Swaps in a minibinder against a TNF ligand superfamily member 10-like protein

The target is tumor necrosis factor ligand superfamily member 10-like, from Ptychodera flava.

Target sequence: MITSALRKHPSIGMGCLSFTTEGQQIEGNWIKVGPWEASHGLAFSENVVSDGYHLIVPKSGLYFVYSQVYFVYERETGRPNIDNELLHLTSLGNTDRDLMKSVRIREDEVANVSSFHSGLFKLREGDKIYMKVYLPSSEVKVGCEEPSTFMGMYMVNDDLYT

Starting binder: GFEEDIGIDFTKPSSEEAFEIMMEALRDMAKEVLEGKLPRELFIRVFKTEKEQLKERLKSSEEDPPDKALIQAMINELEELIEELEKAEQ

The predicted pose of the binder on its target:
């Protein structure tokens, strides 16, 4: 009854749909990135569900997870109070576990930067994966274009036993 | 701190074992792109971005020689896969 196409490699790639700080703020300067979209443009979904902010793991297995965020620096007039540390995390929403963490330290230069990380992770059905960033001031924003800010996962295998 | 998860971050397998698993995953993803099951433009971008990140790690003087060899092998594989995906676009 089950088709082979639906069972081979669950995968999802999501692009950033829009960016807002009022609806995404977690605590302090931490922002949960989203909402994401998986249906248009370069986005795709194969047997994986998203709730707009999380990738939802459909089946326990080993997954390749990738995550990129583009930090856009928009200088304000006057004398901005600029923190030079940017954080990019890919985390499990149903635990306190961070899967991947990247730190970008900007020196005295005002430039847009990207942060990318990827890895292989054993994930369980129902795990929720999301991206959060630390934006030290209103002068730093997420560049919400699909080619610049995206995340996804691809099931490598479903071998849950060593 | 440093990024622990650039291309290789396995809590259990040896570095060599983790390398082989990742290389097979990259090949499997490329195969599915060629079969039309995964979006071509996106995965070319993912592979290119991963390759550039690995090249930056390779330039760092902080990587041990065995890890540098694994990183270089991943870069070489990504270059081959990207070429294959771009060639098939035509």
């Amino acid at each position: 009854m089950i088709t082979s196409a639906l069972r081979k490699h669950p995968s999802i790639g999501m692009g950033c749909l829009s960016f807002t700080t009022e609806g995404q703020q977690i605590e302090g300067n931490w922002i949960k990135v989203g909402p994401w979209e998986a249906s248009h443009g370069l986005a795709f979904s194969e047997n994986v569900v998203s709730d707009g902010y999380h990738l939802i793991v459909p089946k326990s297995g080993l997954y390749f997870v990738y995550s990129q965020v583009y930090f856009v620096y928009e200088r304000e007039t006057g004398r901005p109070n600029i923190d030079n540390e940017l954080l990019h995390l890919t985390s499990l929403g149903n635990t306190d576990r961070d899967l991947m963490k990247s730190v970008r330290i900007r020196e005295d230069e005002v430039a847009n930067v990207s942060s990318f990380h990827s890895g292989l992770f054993k994930l369980r059905e129902g795990d929720k994966i999301y991206m959060k960033v630390y934006l030290p001031s209103s002068e730093v924003k997420v560049g919400c274009e699909e080619p610049s800010t995206f995340m996804g996962m691809y099931m490598v295998n479903d071998d849950l036993y060593t | 701190g440093f990024e622990e998860d650039i291309g290789i971050d396995f809590t259990k397998p040896s570095s060599e074992e983790a390398f082989e698993i990742m290389m097979e995953a990259l090949r499997d993803m490329a195969k599915e792109v060629l079969e039309g099951k995964l979006p071509r433009e996106l995965f070319i971008r993912v592979f290119k971005t991963e390759k550039e990140q690995l090249k930056e790690r390779l330039k760092s003087s902080e990587e041990d020689p065995p890890d540098k060899a694994l990183i270089q092998a991943m870069i070489n594989e990504l270059e081959e896969l990207i070429e294959e995906l771009e060639k098939a676009e035509q």

The structures and effects on binding below are all computed, so treat them as plausible estimates rather than measurements.

1. F10K with F43W: predicted to be a worse binder. In the parent, which for now is the starting design, loop residue Phe10 grazes the target's Leu120, and Phe43 in helix 3 rests against the target's Phe44. The variant cannot be placed on the target with confidence. A new charge beside a hydrophobic residue or an oversized aromatic ring could be responsible, but this pair doesn't separate them. The parent stays.

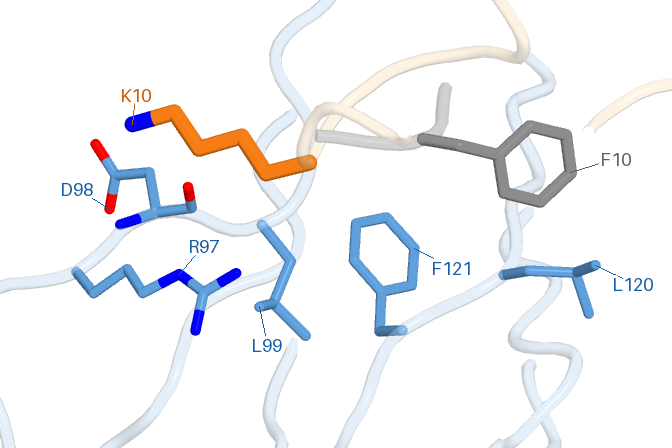
F10K laid onto the parent's pose near target Arg97, Leu99, Leu120 and Phe121, with the old side chain gray, the new one orange and target residues blue. Here and below, any dashes link polar atoms that lie close in one sampled model; the text counts only contacts that most of the models share.

2. If L26F is made, binding is predicted to be better. The binder's Leu26, in helix 2, has no consistent contact with the target, whereas Phe26 reaches the target's Phe64. The larger ring presumably fills out the hydrophobic cluster that the binder's Met22, Met29 and Val46 form around that residue. Binder Ile6 also picks up target Lys122, and the binder's Leu42 meets the target's own Leu42. This variant becomes the parent.

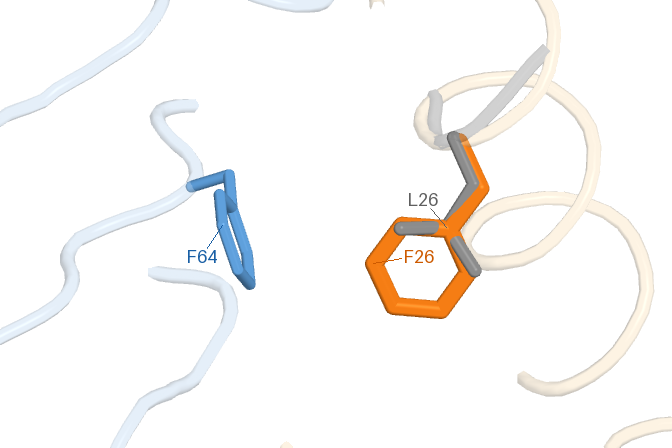
L26F with the target's Phe64.

3. As far as predicted binding goes, K31D is about neutral. Neither lysine nor aspartate at this helix 2 position makes a lasting contact with the target, which probably explains why reversing the charge matters so little. Binder Ile6 loses its contact with target Lys122 at no evident cost. The parent keeps Lys31.

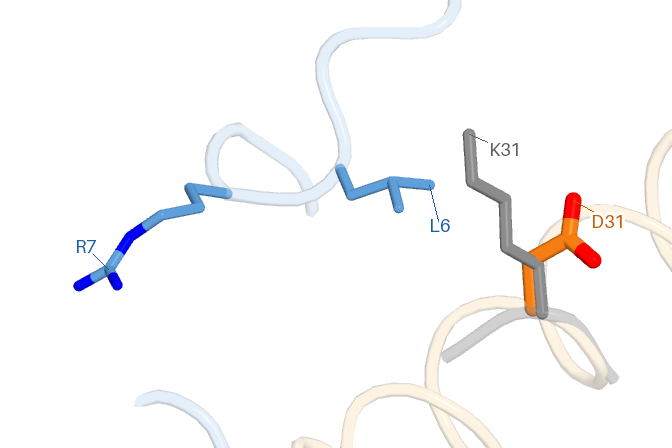
K31D with the target's Leu6 and Arg7.

4. Given E32Y, the model expects diminished binding. The parent's Glu32, in helix 2, forms a salt bridge with target Arg7 and both hydrogen bonds to and leans on target Tyr154. Tyrosine still lies against Tyr154 but loses both polar interactions. The binder shifts, and a new salt bridge from its Asp28 to target Lys8 apparently doesn't compensate. This spot seems to want a carboxylate more than a ring, and Glu32 stays.

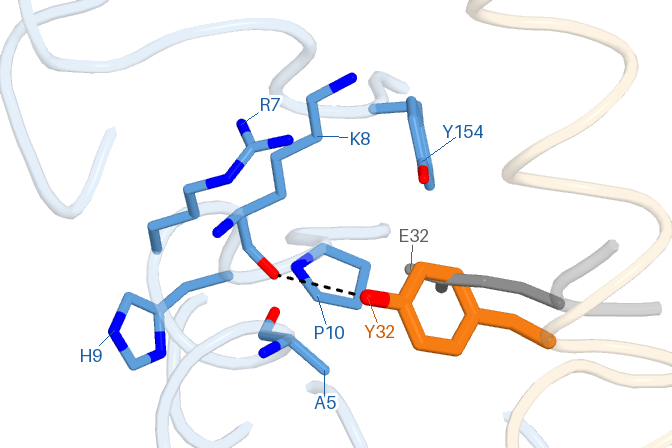
E32Y with target residues including Arg7, Lys8, His9 and Tyr154.

5. A25R with E35W: predicted to be a far worse binder. Both positions are in helix 2, where the parent's Ala25 sits against target Val156 and Glu35 has no regular partner on the target. No reliable complex emerges for the variant. Arginine is the likelier culprit, since it puts a long, charged side chain where a methyl group meets a hydrophobic surface, but the tryptophan can't be excluded. Neither swap is kept.

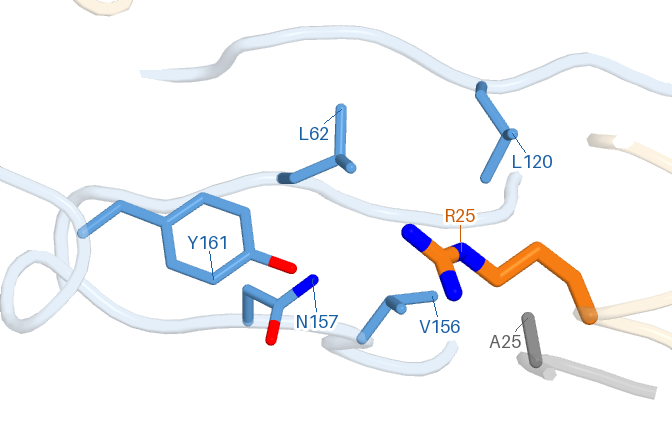
A25R with target residues including Leu62, Leu120 and Val156.

6. If F10K and T49F are made together, modelled binding is comparable to the parent's. Binder Phe10 only brushes target Ser118 and Gly119, and Lys10 makes no steady contact. In helix 3, Thr49 rests on target Phe116, while Phe49 reaches Gln68 as well. The pose moves: binder Val46 gains target Phe150, Arg45 loses it, and the two Leu42 residues separate. These gains and losses may simply cancel. Lys10 is tolerated here, which casts suspicion on F43W in variant 1, although the backgrounds differ. The parent is unchanged.

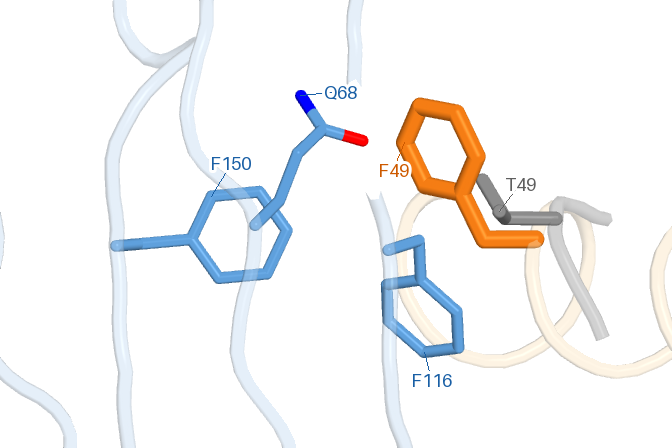
T49F with the target's Gln68, Phe116 and Phe150.

7. For predicted binding, A25K is detrimental. Binder Ala25 contacts target Val156, but the lysine lies against Leu120 instead, and the binder shifts. Its Met22 comes away from target Phe64 and Leu120, and its Glu32 no longer rests on Tyr154. New contacts from binder Phe10 to target Phe64 and Gly119, and a salt bridge from binder Asp5 to target Arg97, don't make up the difference. Together with variant 5, this suggests that a long, basic residue here keeps helix 2 from seating properly. Ala25 stays.

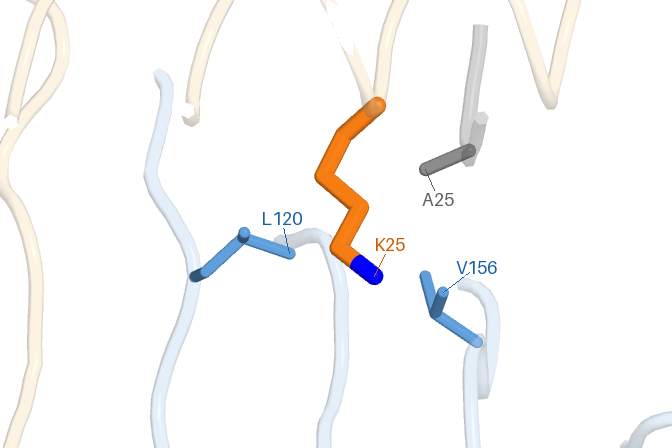
A25K with the target's Leu120 and Val156.

8. Given M29R and L42M, expected binding is greatly diminished. In the parent, Met29 in helix 2 spans target Phe64 and Tyr154, while Leu42 in helix 3 nestles among the target's Leu42, Tyr66 and Phe150. The variant has no trustworthy binding mode. Leucine to methionine is fairly conservative, whereas burying arginine in a hydrophobic patch is usually costly, so M29R is the more plausible cause, though it isn't tested alone. Both swaps are dropped.

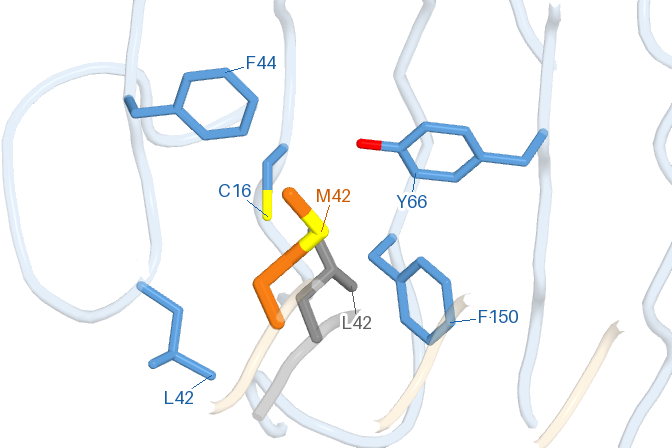
L42M in the binder with target residues including Leu42, Phe44, Tyr66 and Phe150.

9. E32K: probably a worse binder, by prediction. Like the parent's glutamate, Lys32 lies against target Tyr154 and hydrogen bonds to it, but it cannot form the salt bridge with Arg7. Binder Asp28 gains a hydrogen bond to Tyr154, while the contacts from binder Ile6 to target Lys122 and between the two Leu42 residues disappear. Tyrosine and lysine both keep touching Tyr154 and both give up the negative charge, so that charge is probably what counts at this basic edge of the target. The parent keeps Glu32.

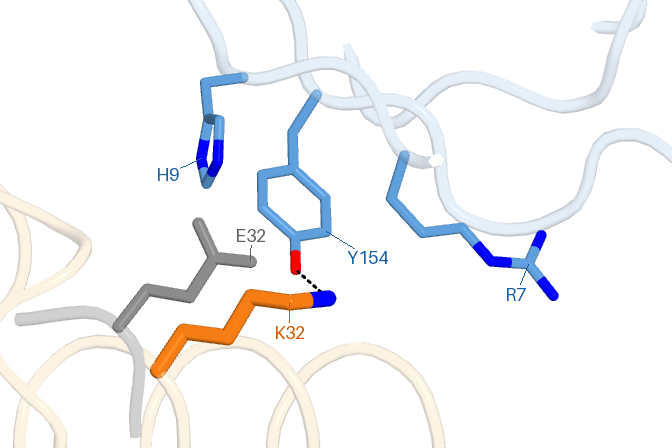
E32K with the target's Arg7, His9 and Tyr154.

10. If M29N and E35D are made, binding is predicted to be much poorer. Binder Glu35 has no steady target contact, so shortening it looks mild. Asparagine at 29, however, replaces the methionine that covers target Phe64 and Tyr154 with a short, polar group, and the model can't settle on a complex. Both variants that replace Met29 fare very badly, which points to a need for a hydrophobic side chain there, though each carries a second swap. The parent stays.

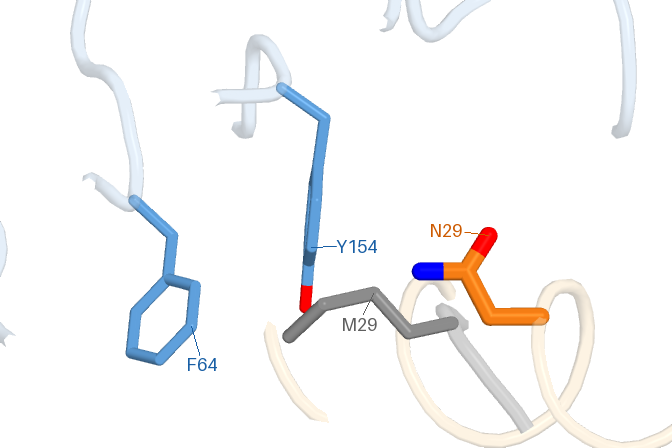
M29N with the target's Phe64 and Tyr154.

11. In terms of computed binding, I21L with D28S is beneficial. Both are in helix 2. Binder Ile21 lightly touches target Leu62 and Leu120, and Leu21 just skims Leu120. The clearer change is at 28, where aspartate only grazes target Arg7 and Tyr154, but serine sits against Tyr154 and hydrogen bonds to it. A small hydroxyl side chain may suit that ring better than a carboxylate, although neither swap is isolated. Binder Ile6 loses its contact with target Lys122. Both swaps go into the new parent.

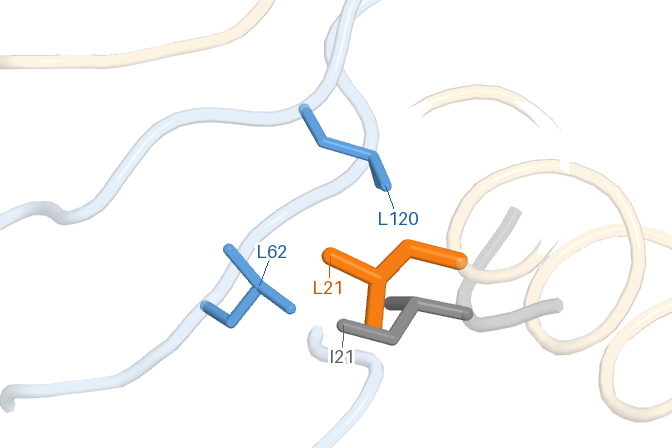
I21L with the target's Leu62 and Leu120.

12. Given E3K and T49G, the model expects improved binding. Position 3, in helix 1, has no steady target contact with either charge. Thr49 rests on target Phe116, whereas Gly49 only just reaches Gln68 and Phe116. Elsewhere, binder Val46 gains target Phe116, Asp9 gains Met100 and Thr11 gains His117, while binder Ala25 leaves Val156 and Gln53 loses both its contact with Phe116 and its hydrogen bond to that residue's backbone. Glycine usually destabilizes a helix, but removing a side chain may let the binder settle differently here. The contacts don't show which swap is responsible, and both are carried forward as the new parent.

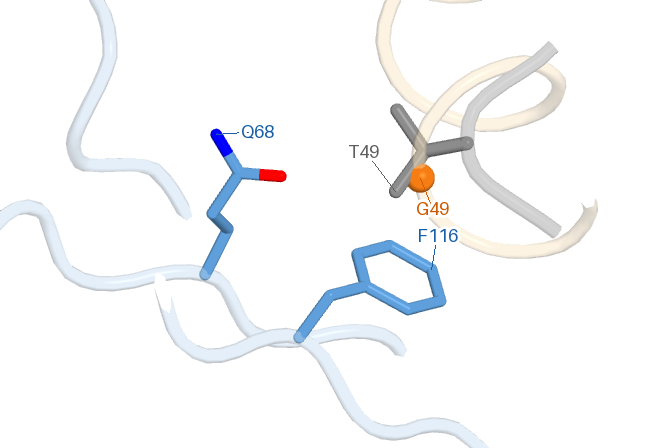
T49G with the target's Gln68 and Phe116.

13. R45Q: predicted to be a roughly neutral change. The binder's Arg45, in helix 3, lies against target Phe150, and glutamine keeps that contact while adding Pro147. The arginine has no salt bridge to lose, so the position probably contributes through the nonpolar stem that both side chains share. The parent keeps Arg45.

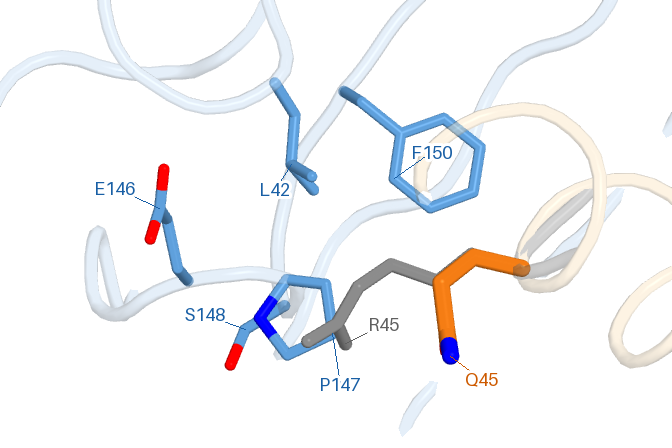
R45Q with target residues including Pro147 and Phe150.

14. If I8P and F10L are made, predicted binding is comparable. In the parent, Ile8 lies in a short strand and makes a backbone hydrogen bond with target Leu120, and Phe10 does the same with Ser118. Proline has no amide hydrogen to donate and fits poorly in strands, so it plausibly breaks this pairing. Both bonds vanish and the pose shifts, leaving Pro8 grazing target Arg97 and Phe121, and Leu10 grazing Phe121. Binder Ile6 also loses its backbone bond to target Lys122, and Asp9 and Thr11 leave Met100 and His117. The contacts don't explain why this costs so little; perhaps the helices do most of the work. Neither swap is kept.

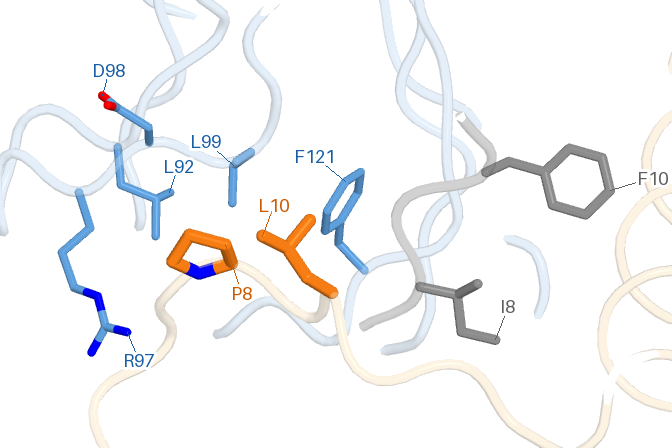
I8P and F10L, with the parent laid onto the new pose, near target Leu92, Arg97, Leu99 and Phe121.

15. As far as modelled binding goes, E41R with V46F is strongly detrimental. Both lie in helix 3. Binder Glu41 touches the target's Leu42, while Val46 is enclosed by target Phe64, Tyr66, Phe116 and Phe150. No convincing complex is found for the variant. A pocket that fits valine probably has no room for phenylalanine, though the charge reversal at 41 could contribute too. The parent stays.

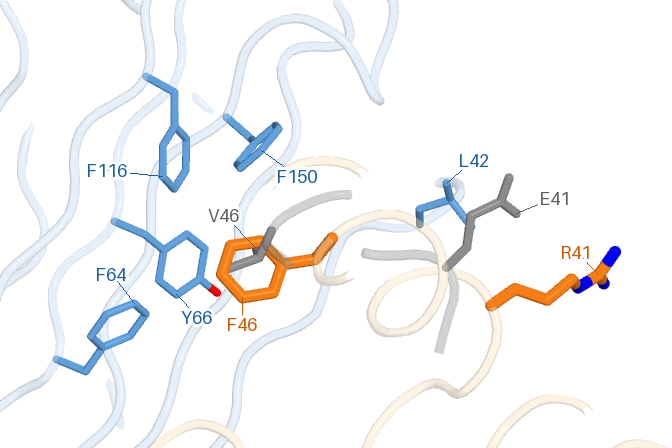
V46F and E41R with the target's Leu42, Phe64, Tyr66, Phe116 and Phe150.

The best design overall is variant 12, which carries E3K, I21L, L26F, D28S and T49G. It has a confidently modelled interface and is predicted to bind far better than the starting design.

Final binder: GFKEDIGIDFTKPSSEEAFELMMEAFRSMAKEVLEGKLPRELFIRVFKGEKEQLKERLKSSEEDPPDKALIQAMINELEELIEELEKAEQ

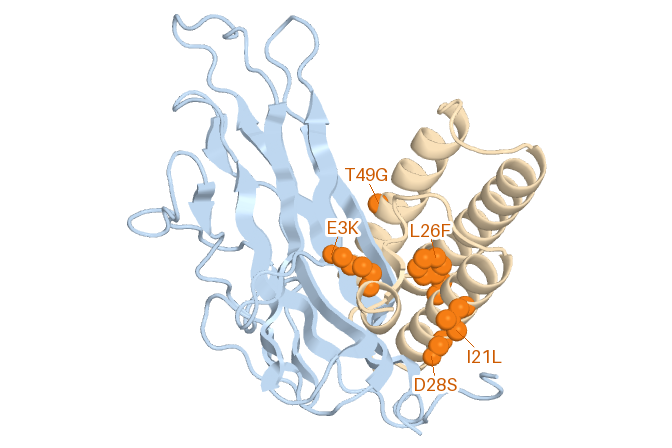
The final complex, with the target pale blue, the binder pale orange and the side chains that differ from the start as orange spheres.

The predictions favor a binder that covers this target's aromatic face with well-fitted hydrophobic side chains. From helix 2, Met22, Phe26 and Met29 gather around target Phe64, and Leu21 and Met22 cover Leu120. Phe26 is the only gain traced to a single swap. Binder Leu38, Pro39, Leu42 and Phe43 surround target Phe44, and the compact Val46 sits among Phe64, Tyr66, Phe116 and Phe150.

At the rim, the predictions favor an acidic residue at binder position 32, near target Arg7 and His9. In the final model, Glu32 hydrogen bonds to His9 and Tyr154, and Ser28 also bonds to Tyr154. Binder Glu50 hydrogen bonds to target Ser118, and Glu56 forms a salt bridge with Arg104, though neither is varied. Binder positions 31, 45 and 49 look more forgiving, as does the backbone pairing of residues 6, 8 and 10 with the target's strand.

The predictions argue most directly against lysine in place of the binder's small Ala25, and against tyrosine or lysine at 32. On the weaker evidence of paired swaps, they also disfavor arginine at 25, polar or charged residues at 29, and bulkier side chains at 43 and 46.